A surface made mostly of loops poses a mixed chemical problem. On this target, a secreted protein from Alphaproteobacteria, greasy side chains lie among charged groups, hydroxyls and exposed backbone. A binder has to cover the greasy parts while offering hydrogen bonds to the polar groups it takes out of water.

Target sequence: MSKFVSALLGVALLSFAATAQAEGRVISNDLSKCRSGPSTLIQISGVKASTGKIRVQSYRGTAADWLTKGRWLARVEVPARAGSMTVCVPLPEAGVYGIAVRHDVDGNGKTDISKDGGGMSNNPSINIFNLGKPSYKKTAFSVGDAPRTITISMKYM

The starting design is a helical minibinder of 88 residues: MLTPSQREFLEKFLAVVARYADLDSLTPEQRAEVKRELKAVHAEFVKDNPDNPVENPEKSESGLAAVIFGPLDGKLKALKEHIERLLQ

Backbone model:
Amino acid sequence: MSKFVSALLGVALLSFAATAQAEGRVISNDLSKCRSGPSTLIQISGVKASTGKIRVQSYRGTAADWLTKGRWLARVEVPARAGSMTVCVPLPEAGVYGIAVRHDVDGNGKTDISKDGGGMSNNPSINIFNLGKPSYKKTAFSVGDAPRTITISMKYM
Amino acid sequence: MLTPSQREFLEKFLAVVARYADLDSLTPEQRAEVKRELKAVHAEFVKDNPDNPVENPEKSESGLAAVIFGPLDGKLKALKEHIERLLQ
């Protein structure tokens, strides 16, 4: 009786940890979380307008995960500010990641190819020939056990 | 600046979307046909440009890949105009 209860509690604790990790995916922009540990401090430049919102998403830097529906690790959304903005993305561990930034100019959560802006880690070309999805090989970058600062330049059509 | 395969891709893409006067009000049948034709045009381009893959286009959450390979969500008019500028 007691050994089975202890085993069930152990499995339940692991389940709670996994659930807590999943619940942390949509986060606020807290710059203090980029002062230590695995994280990326993102300096966004070239924001065209102060309308709508900037969405920043982190992904594991693999073919399976990069820009794949439902596979983003963390999402930060902030009001857009024309010019330069700074966003912090904490990371679960040292590893290889990709960052995608989207400017939803209308603030409606839908892609508007004619108005919306985009930017990605390593600032690859984003064009019609790659269907707006550069390979993960071009956007992947390493983060160790300390914060890494990157710059992302926004592009608009 | 365009390579021959890039120009061919743009010209074929444009031929598909220019067939319709109102790209933002396509019927479901018209959407399915446009999507089918654009996928075929893109497949030809990838065959000629194997060093620049688009990984998992059917599962993409954003960008033109999501428009073509997912639910076609019209803003094709802006894309048509963009392609016309690139061909000039």

All structures and effects on binding described here come from computation, not experiment. Each mutant is built on, and compared with, the best design so far, called the template. Mutations are always in the binder.

## Mutant 1

Is Q6E+V54Y+E55I expected to increase the binder's affinity for the target?

Result: No; a large decrease is expected, and no reliable complex is modelled. In the template, Gln6 in helix 1 rests on the target's Phe129, and the loop residue Val54 lies against the target's Asn130, Leu131 and Lys133. The binder's Glu55 hydrogen-bonds to the target's Lys133, Ser135 and Tyr136. Isoleucine has no polar side chain to offer there, and tyrosine may crowd position 54, but the effects cannot be separated.

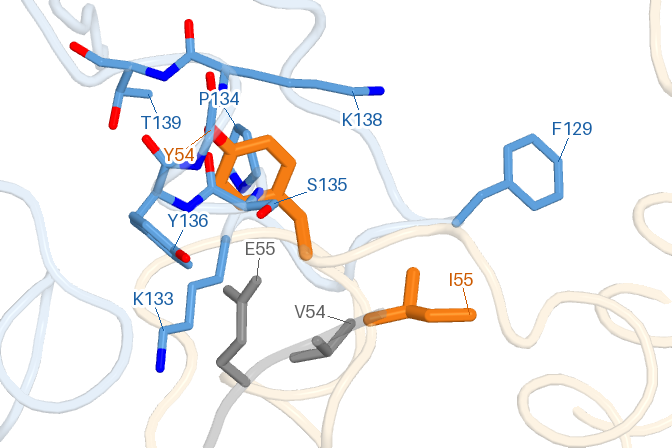
V54Y and E55I laid onto the template's pose near the target's Lys133, Ser135 and Tyr136, with old side chains gray, new ones orange and target residues blue. In every panel, a dashed line is a polar contact in that particular model; the description keeps to bonds found in a majority of the models.

## Mutant 2

Is predicted binding enhanced by Q6L+F45Y+L86V?

Result: No, it is greatly diminished, with no dependable placement on the target. The template's Gln6 and Phe45, from helices 1 and 2, both touch the target's Phe129, while its Leu86 in helix 4 only grazes the target's Ile128. The mutations remove an amide, add a hydroxyl and shorten a side chain around this greasy patch; which matters most is unclear.

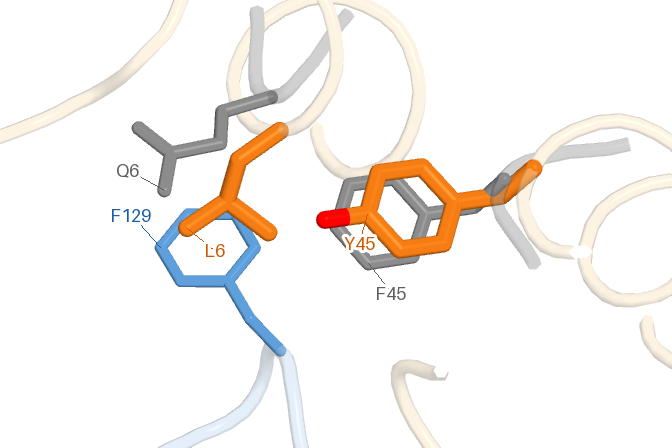
Q6L and F45Y laid onto the template's pose beside the target's Phe129.

## Mutant 3

Would E55R help or hurt the modelled interaction?

Result: Hurt. Glu55 accepts hydrogen bonds from the target's Ser135 and the backbone of Tyr136, and its own backbone bonds to the target's Lys133. Arg55, whose side chain is a positively charged donor, finds no lasting partner. The binder's Asn56 and Ser60 also lose their hydrogen bonds, despite new contacts from its Asn52 and Pro53. The carboxylate probably helps hold this whole loop in place.

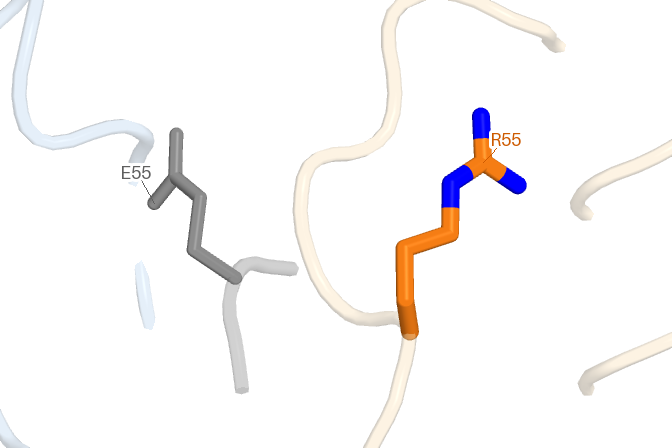
E55R with the template laid onto the mutant's pose, where no target residue is near enough to draw.

## Mutant 4

True or false: Q6I is predicted to bind less tightly than the template.

Result: True, far less tightly, and no trustworthy pose emerges. Gln6 touches the target's Phe129, so a greasier residue might seem a natural fit. Yet isoleucine branches close to the backbone and lacks a polar tip. With leucine also appearing in a poor mutant, this position may prefer a flexible, polar-ended side chain.

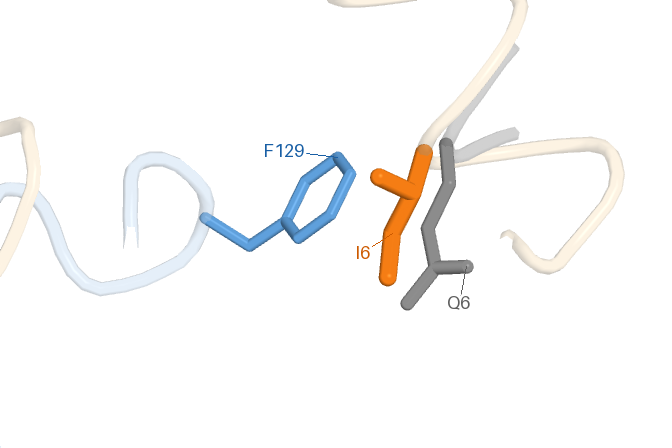
Q6I laid onto the template's pose next to the target's Phe129.

## Mutant 5

Is F9W+L10H+E55K expected to raise affinity?

Result: No; a steep drop is expected, and the complex cannot be modelled with confidence. The template's Phe9 and Leu10 in helix 1 cover the target's Ile128 and Phe129. Tryptophan adds bulk and histidine adds polarity at that hydrophobic contact, while Lys55 reverses the charge of Glu55, as arginine does. Any of these could contribute.

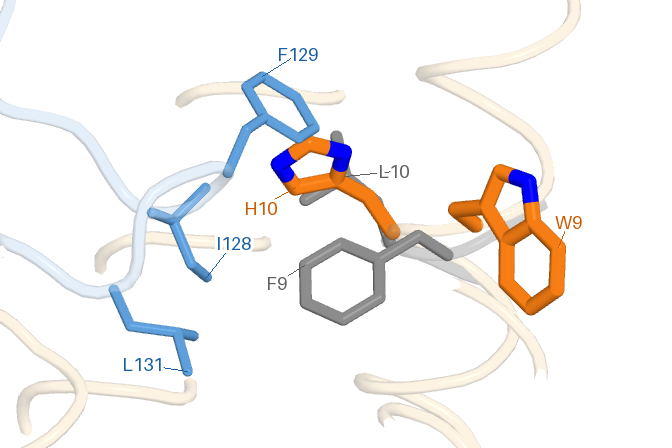
F9W and L10H laid onto the template's pose by the target's Ile128, Phe129 and Leu131.

## Mutant 6

Is modelled binding enhanced by E55Y+K59G+L64I?

Result: No, it is sharply diminished, and no convincing arrangement is found. Tyr55 gives up the carboxylate that bonds to the target's Ser135 and Tyr136. The template's Lys59 pairs backbone to backbone with the target's Lys69; glycine could do likewise but may loosen the loop. Leu64, in binder helix 3, touches the target's Ile128 and Leu131, and the effect of its replacement is hidden among the others.

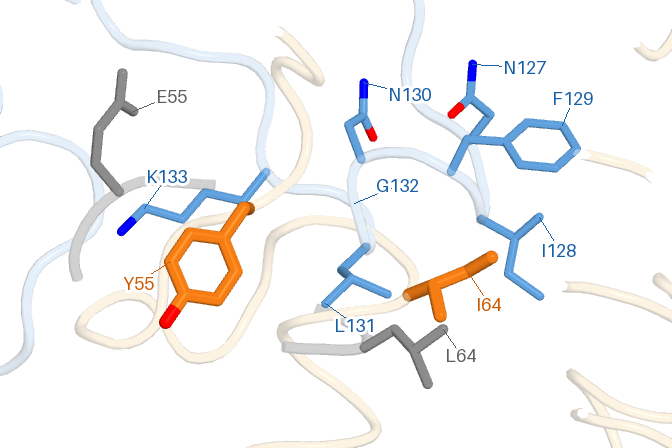
E55Y and L64I laid onto the template's pose along the target's Asn127 to Lys133.

## Mutant 7

Would F45M+E55F+E61A help or hurt predicted binding?

Result: Hurt, badly, leaving no credible pose. The template's loop residue Glu61 hydrogen-bonds to the target's strand residues Gln57 and Tyr59 and lies against its Leu67, Thr68 and Lys69. Alanine cannot make those side-chain bonds. The mutant also loses the Glu55 carboxylate and the ring that Phe45 sets against the target's Phe129, so no single cause stands out.

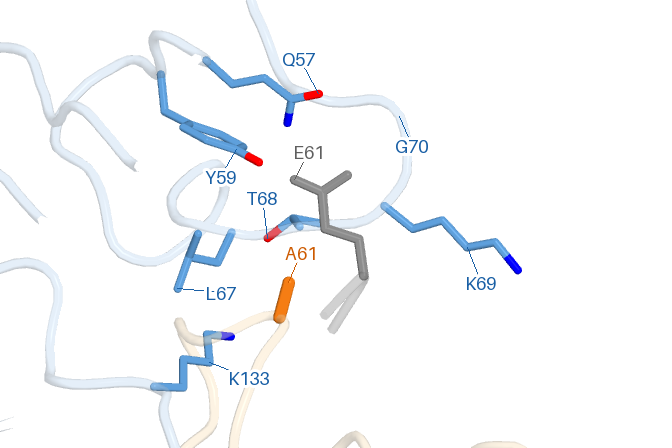
E61A laid onto the template's pose among the target's Gln57, Tyr59, Leu67 and Lys69.

## Mutant 8

True or false: L10I+F45Y+E61L is expected to bind less tightly than the template.

Result: True, by a wide margin. The binder's Tyr45 and Ile10 still touch the target's Phe129, though Ile10 misses Ile128. Leu61 loses the hydrogen bonds of Glu61 to the target's Gln57, Tyr59 and Leu67 backbone, and merely brushes its Lys133. The binder's Lys59 gains a contact with the target's Thr68. Losing the polar anchor at position 61 is the likeliest cause, although it is not tested alone.

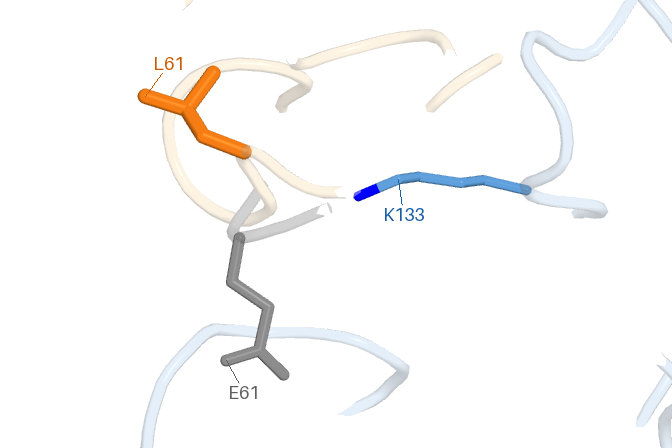
E61L near the target's Lys133, with the template laid onto the mutant's pose.

## Mutant 9

Is Q6E+L64I+K75E expected to increase affinity?

Result: Yes, an increase is expected, and this mutant becomes the template. Glu6 keeps the contact with the target's Phe129, and Ile64 still meets its Ile128 and Leu131. The clearest change is in a binder loop, where Lys75 only skims the target's Thr111 to Ile113. Glu75 lies against Ile113 and hydrogen-bonds to its backbone, at the price of approaching the like-charged target residue Asp112.

The binder's Leu72 also reaches the target's Thr111, while its Glu61 loses some packing. The new hydrogen bond may explain the gain, but no mutation is isolated. Evidently Q6E and L64I, both seen in poor mutants, are acceptable in this combination.

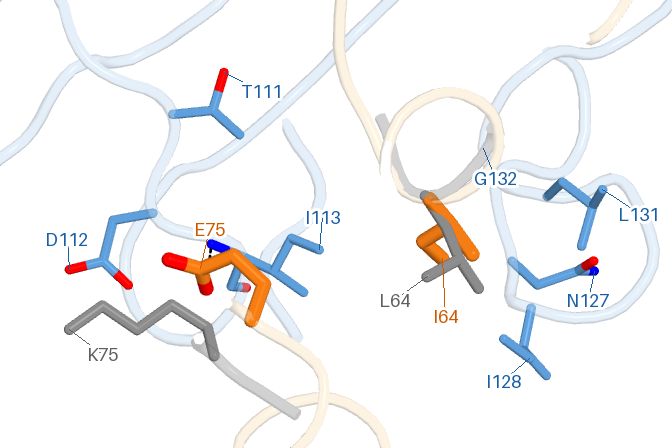
L64I and K75E with the target's Thr111 to Ile113, Ile128 and Leu131.

## Mutant 10

Is predicted binding enhanced by K12R?

Result: No, it is essentially unaltered, and the template keeps Lys12. Neither lysine nor arginine at this helix 1 position makes a persistent contact with the target, and the swap preserves the charge.

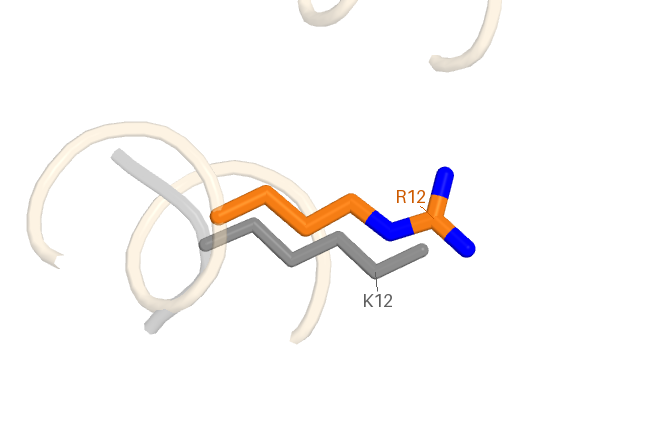
K12R, with no target residue close enough to show.

## Mutant 11

Would L79G help or hurt the computed interaction?

Result: Hurt, severely. Leu79 in helix 4 presses on the target's Ile113, and glycine has no side chain to do so. The binder shifts on the target, and its Leu72 leaves the target's Thr111. Lost hydrophobic packing probably contributes, as may glycine's tendency to weaken helices.

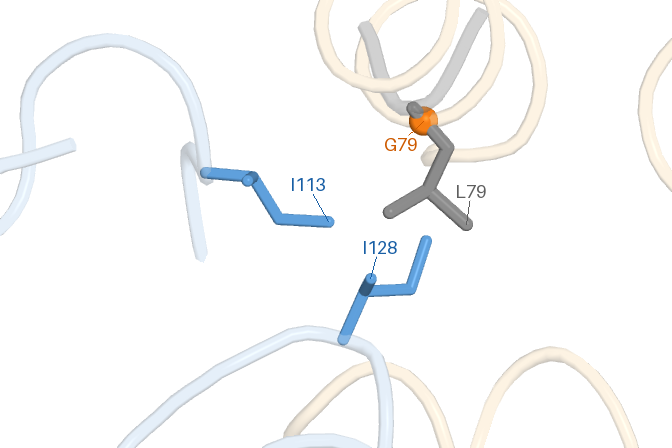
L79G beside the target's Ile113 and Ile128.

## Mutant 12

True or false: P53A is predicted to bind less tightly than the template.

Result: False; it is predicted to bind more tightly and becomes the template. Pro53 hardly touches the target's Ser135, and Ala53 has no stable contact, so the benefit appears indirect. The binder's Phe9 regains a contact with the target's Ile128, its Asn52 settles against the target's Phe129, and its His42 hydrogen-bonds to the Phe129 backbone. In exchange, its Val54 and Ala65 lose packing on the target's Asn130 and Leu131, respectively. Removing the rigid proline ring may let the loop fit better.

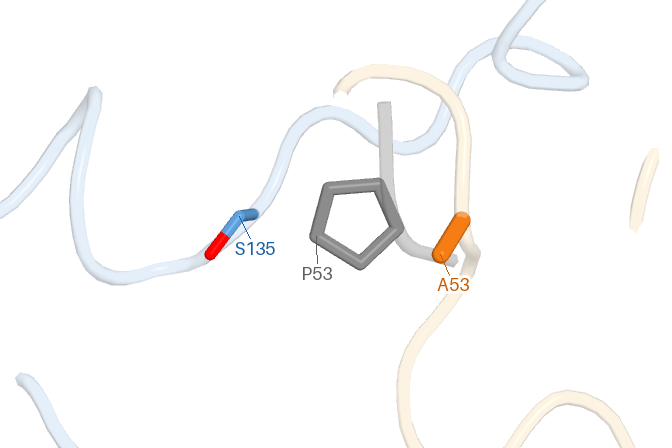
P53A near the target's Ser135.

## Mutant 13

Is F9R expected to increase affinity?

Result: No; a decrease is expected. Phe9 covers the target's Ile128 and Phe129, whereas Arg9 holds on to neither, presumably because its charged end prefers water. The binder's Glu75 also loses its hydrogen bond to the target's Ile113. New contacts, including a salt bridge from the binder's Asp51 to the target's Lys138, do not make up the difference.

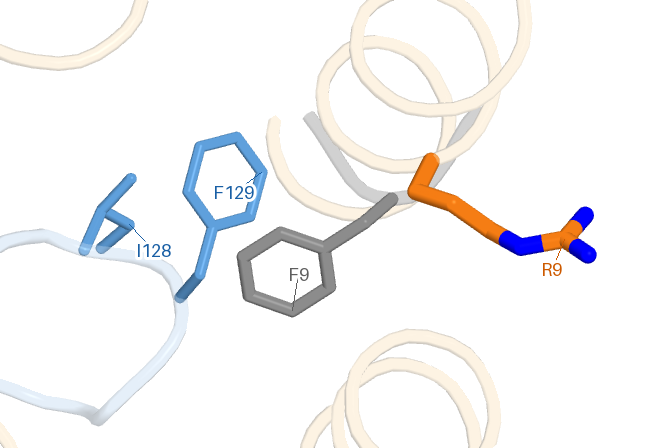
F9R beside the target's Ile128 and Phe129.

## Mutant 14

Is modelled binding enhanced by S60Y?

Result: No, diminished. The loop residue Ser60 hydrogen-bonds to the target's Lys133, while Tyr60 instead lies against Lys133 and Leu67. The binder's Ser62 and Ala65 pick up contacts with Lys133, but its Val54 loses that partner, and its Glu55 loses hydrogen bonds to the target's Lys133 and Tyr136. The large ring seems to disturb the polar network around it.

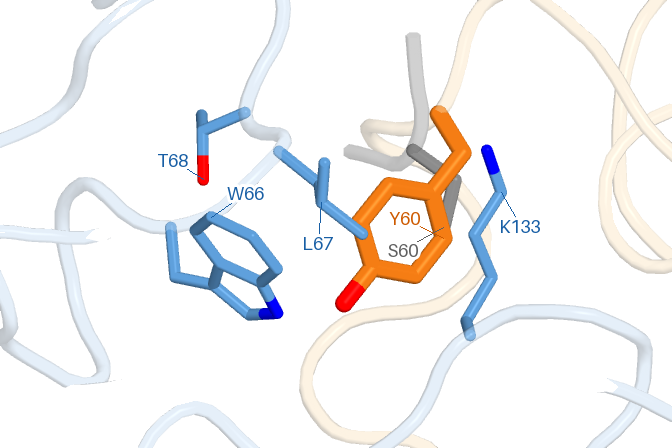
S60Y with the target's Leu67 and Lys133.

## Mutant 15

Would V54M+S60A+R85E help or hurt predicted binding?

Result: Hurt. Met54 touches the target's Leu131 and Lys133 just as valine does, and position 85 in helix 4 has no regular target contact before or after. Ala60 cannot form serine's hydrogen bond to Lys133, and the binder's Glu61 loses its backbone pairing with the target's Leu67. Together with S60Y, this suggests that the small hydroxyl side chain matters, though the other mutations may share responsibility.

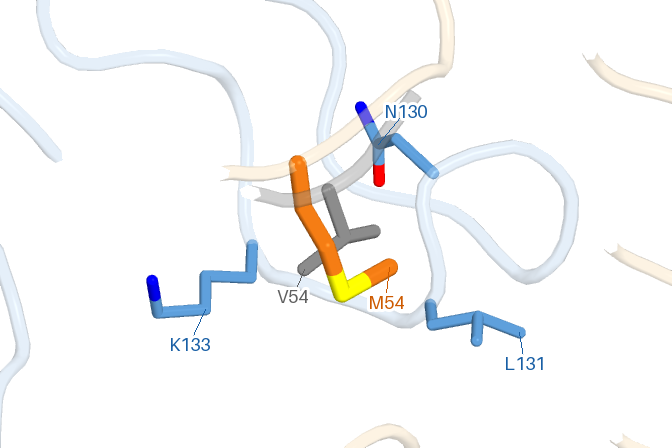
V54M against the target's Asn130, Leu131 and Lys133.

## Mutant 16

True or false: E55R+E75Q+H82S is expected to bind less tightly than the template.

Result: True, much less tightly, and no reliable pose is obtained. Gln75 would remove the charge that Glu75 places near the target's Asp112, but any benefit is invisible here. Ser82 shortens a helix 4 residue that touches the target's Met157. E55R, already unfavorable alone in the starting design, probably accounts for part of the loss.

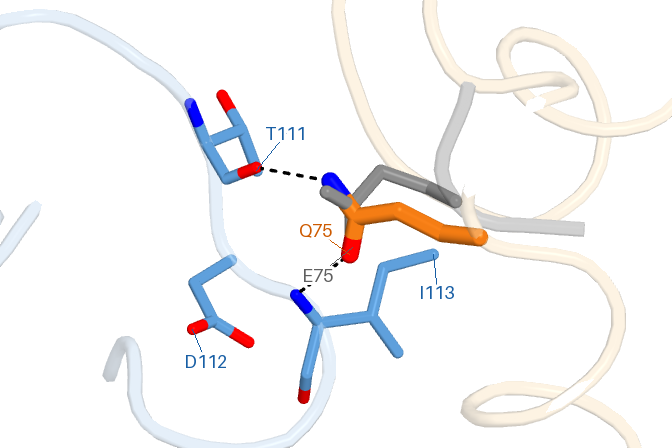
E75Q laid onto the template's pose by the target's Thr111, Asp112 and Ile113.

## What the target asks for

The best design is mutant 12, which carries Q6E+P53A+L64I+K75E and is predicted to bind far better than the starting design, with a confidently modelled interface.

Final sequence: MLTPSEREFLEKFLAVVARYADLDSLTPEQRAEVKRELKAVHAEFVKDNPDNAVENPEKSESGIAAVIFGPLDGELKALKEHIERLLQ

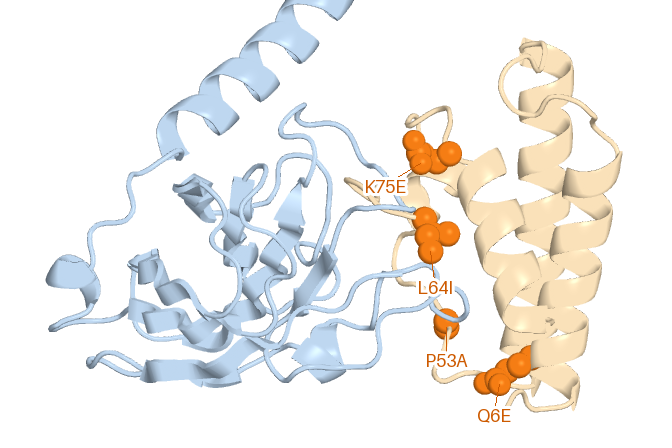
The final complex, with the target pale blue, the binder pale orange and side chains that differ from the start as orange spheres.

The predictions favor hydrophobic cover for the target's Ile128, Phe129 and Leu131, supplied by binder residues including Phe9, Leu10, Phe45, Ile64 and Phe69, and for the target's Ile113, supplied by Leu79. Single mutations support Phe9 and Leu79 most directly. At binder position 6, they favor glutamine or glutamate, despite the aromatic neighbor.

In the binder's long loop, the predictions favor precise polar partners: Glu55 for the target's Ser135 and Tyr136, Ser60 for its Lys133 and, on evidence from combined mutations, Glu61 for its Gln57 and Tyr59. Alanine is preferred to proline at binder position 53. Glu75 offers a hydrogen bond to the target's Ile113 backbone, although its own contribution is not isolated.

The predictions argue against reversing the charge at binder position 55, trading the loop's hydrogen bonds for greasy bulk, and placing isoleucine at 6, arginine at 9 or glycine at 79.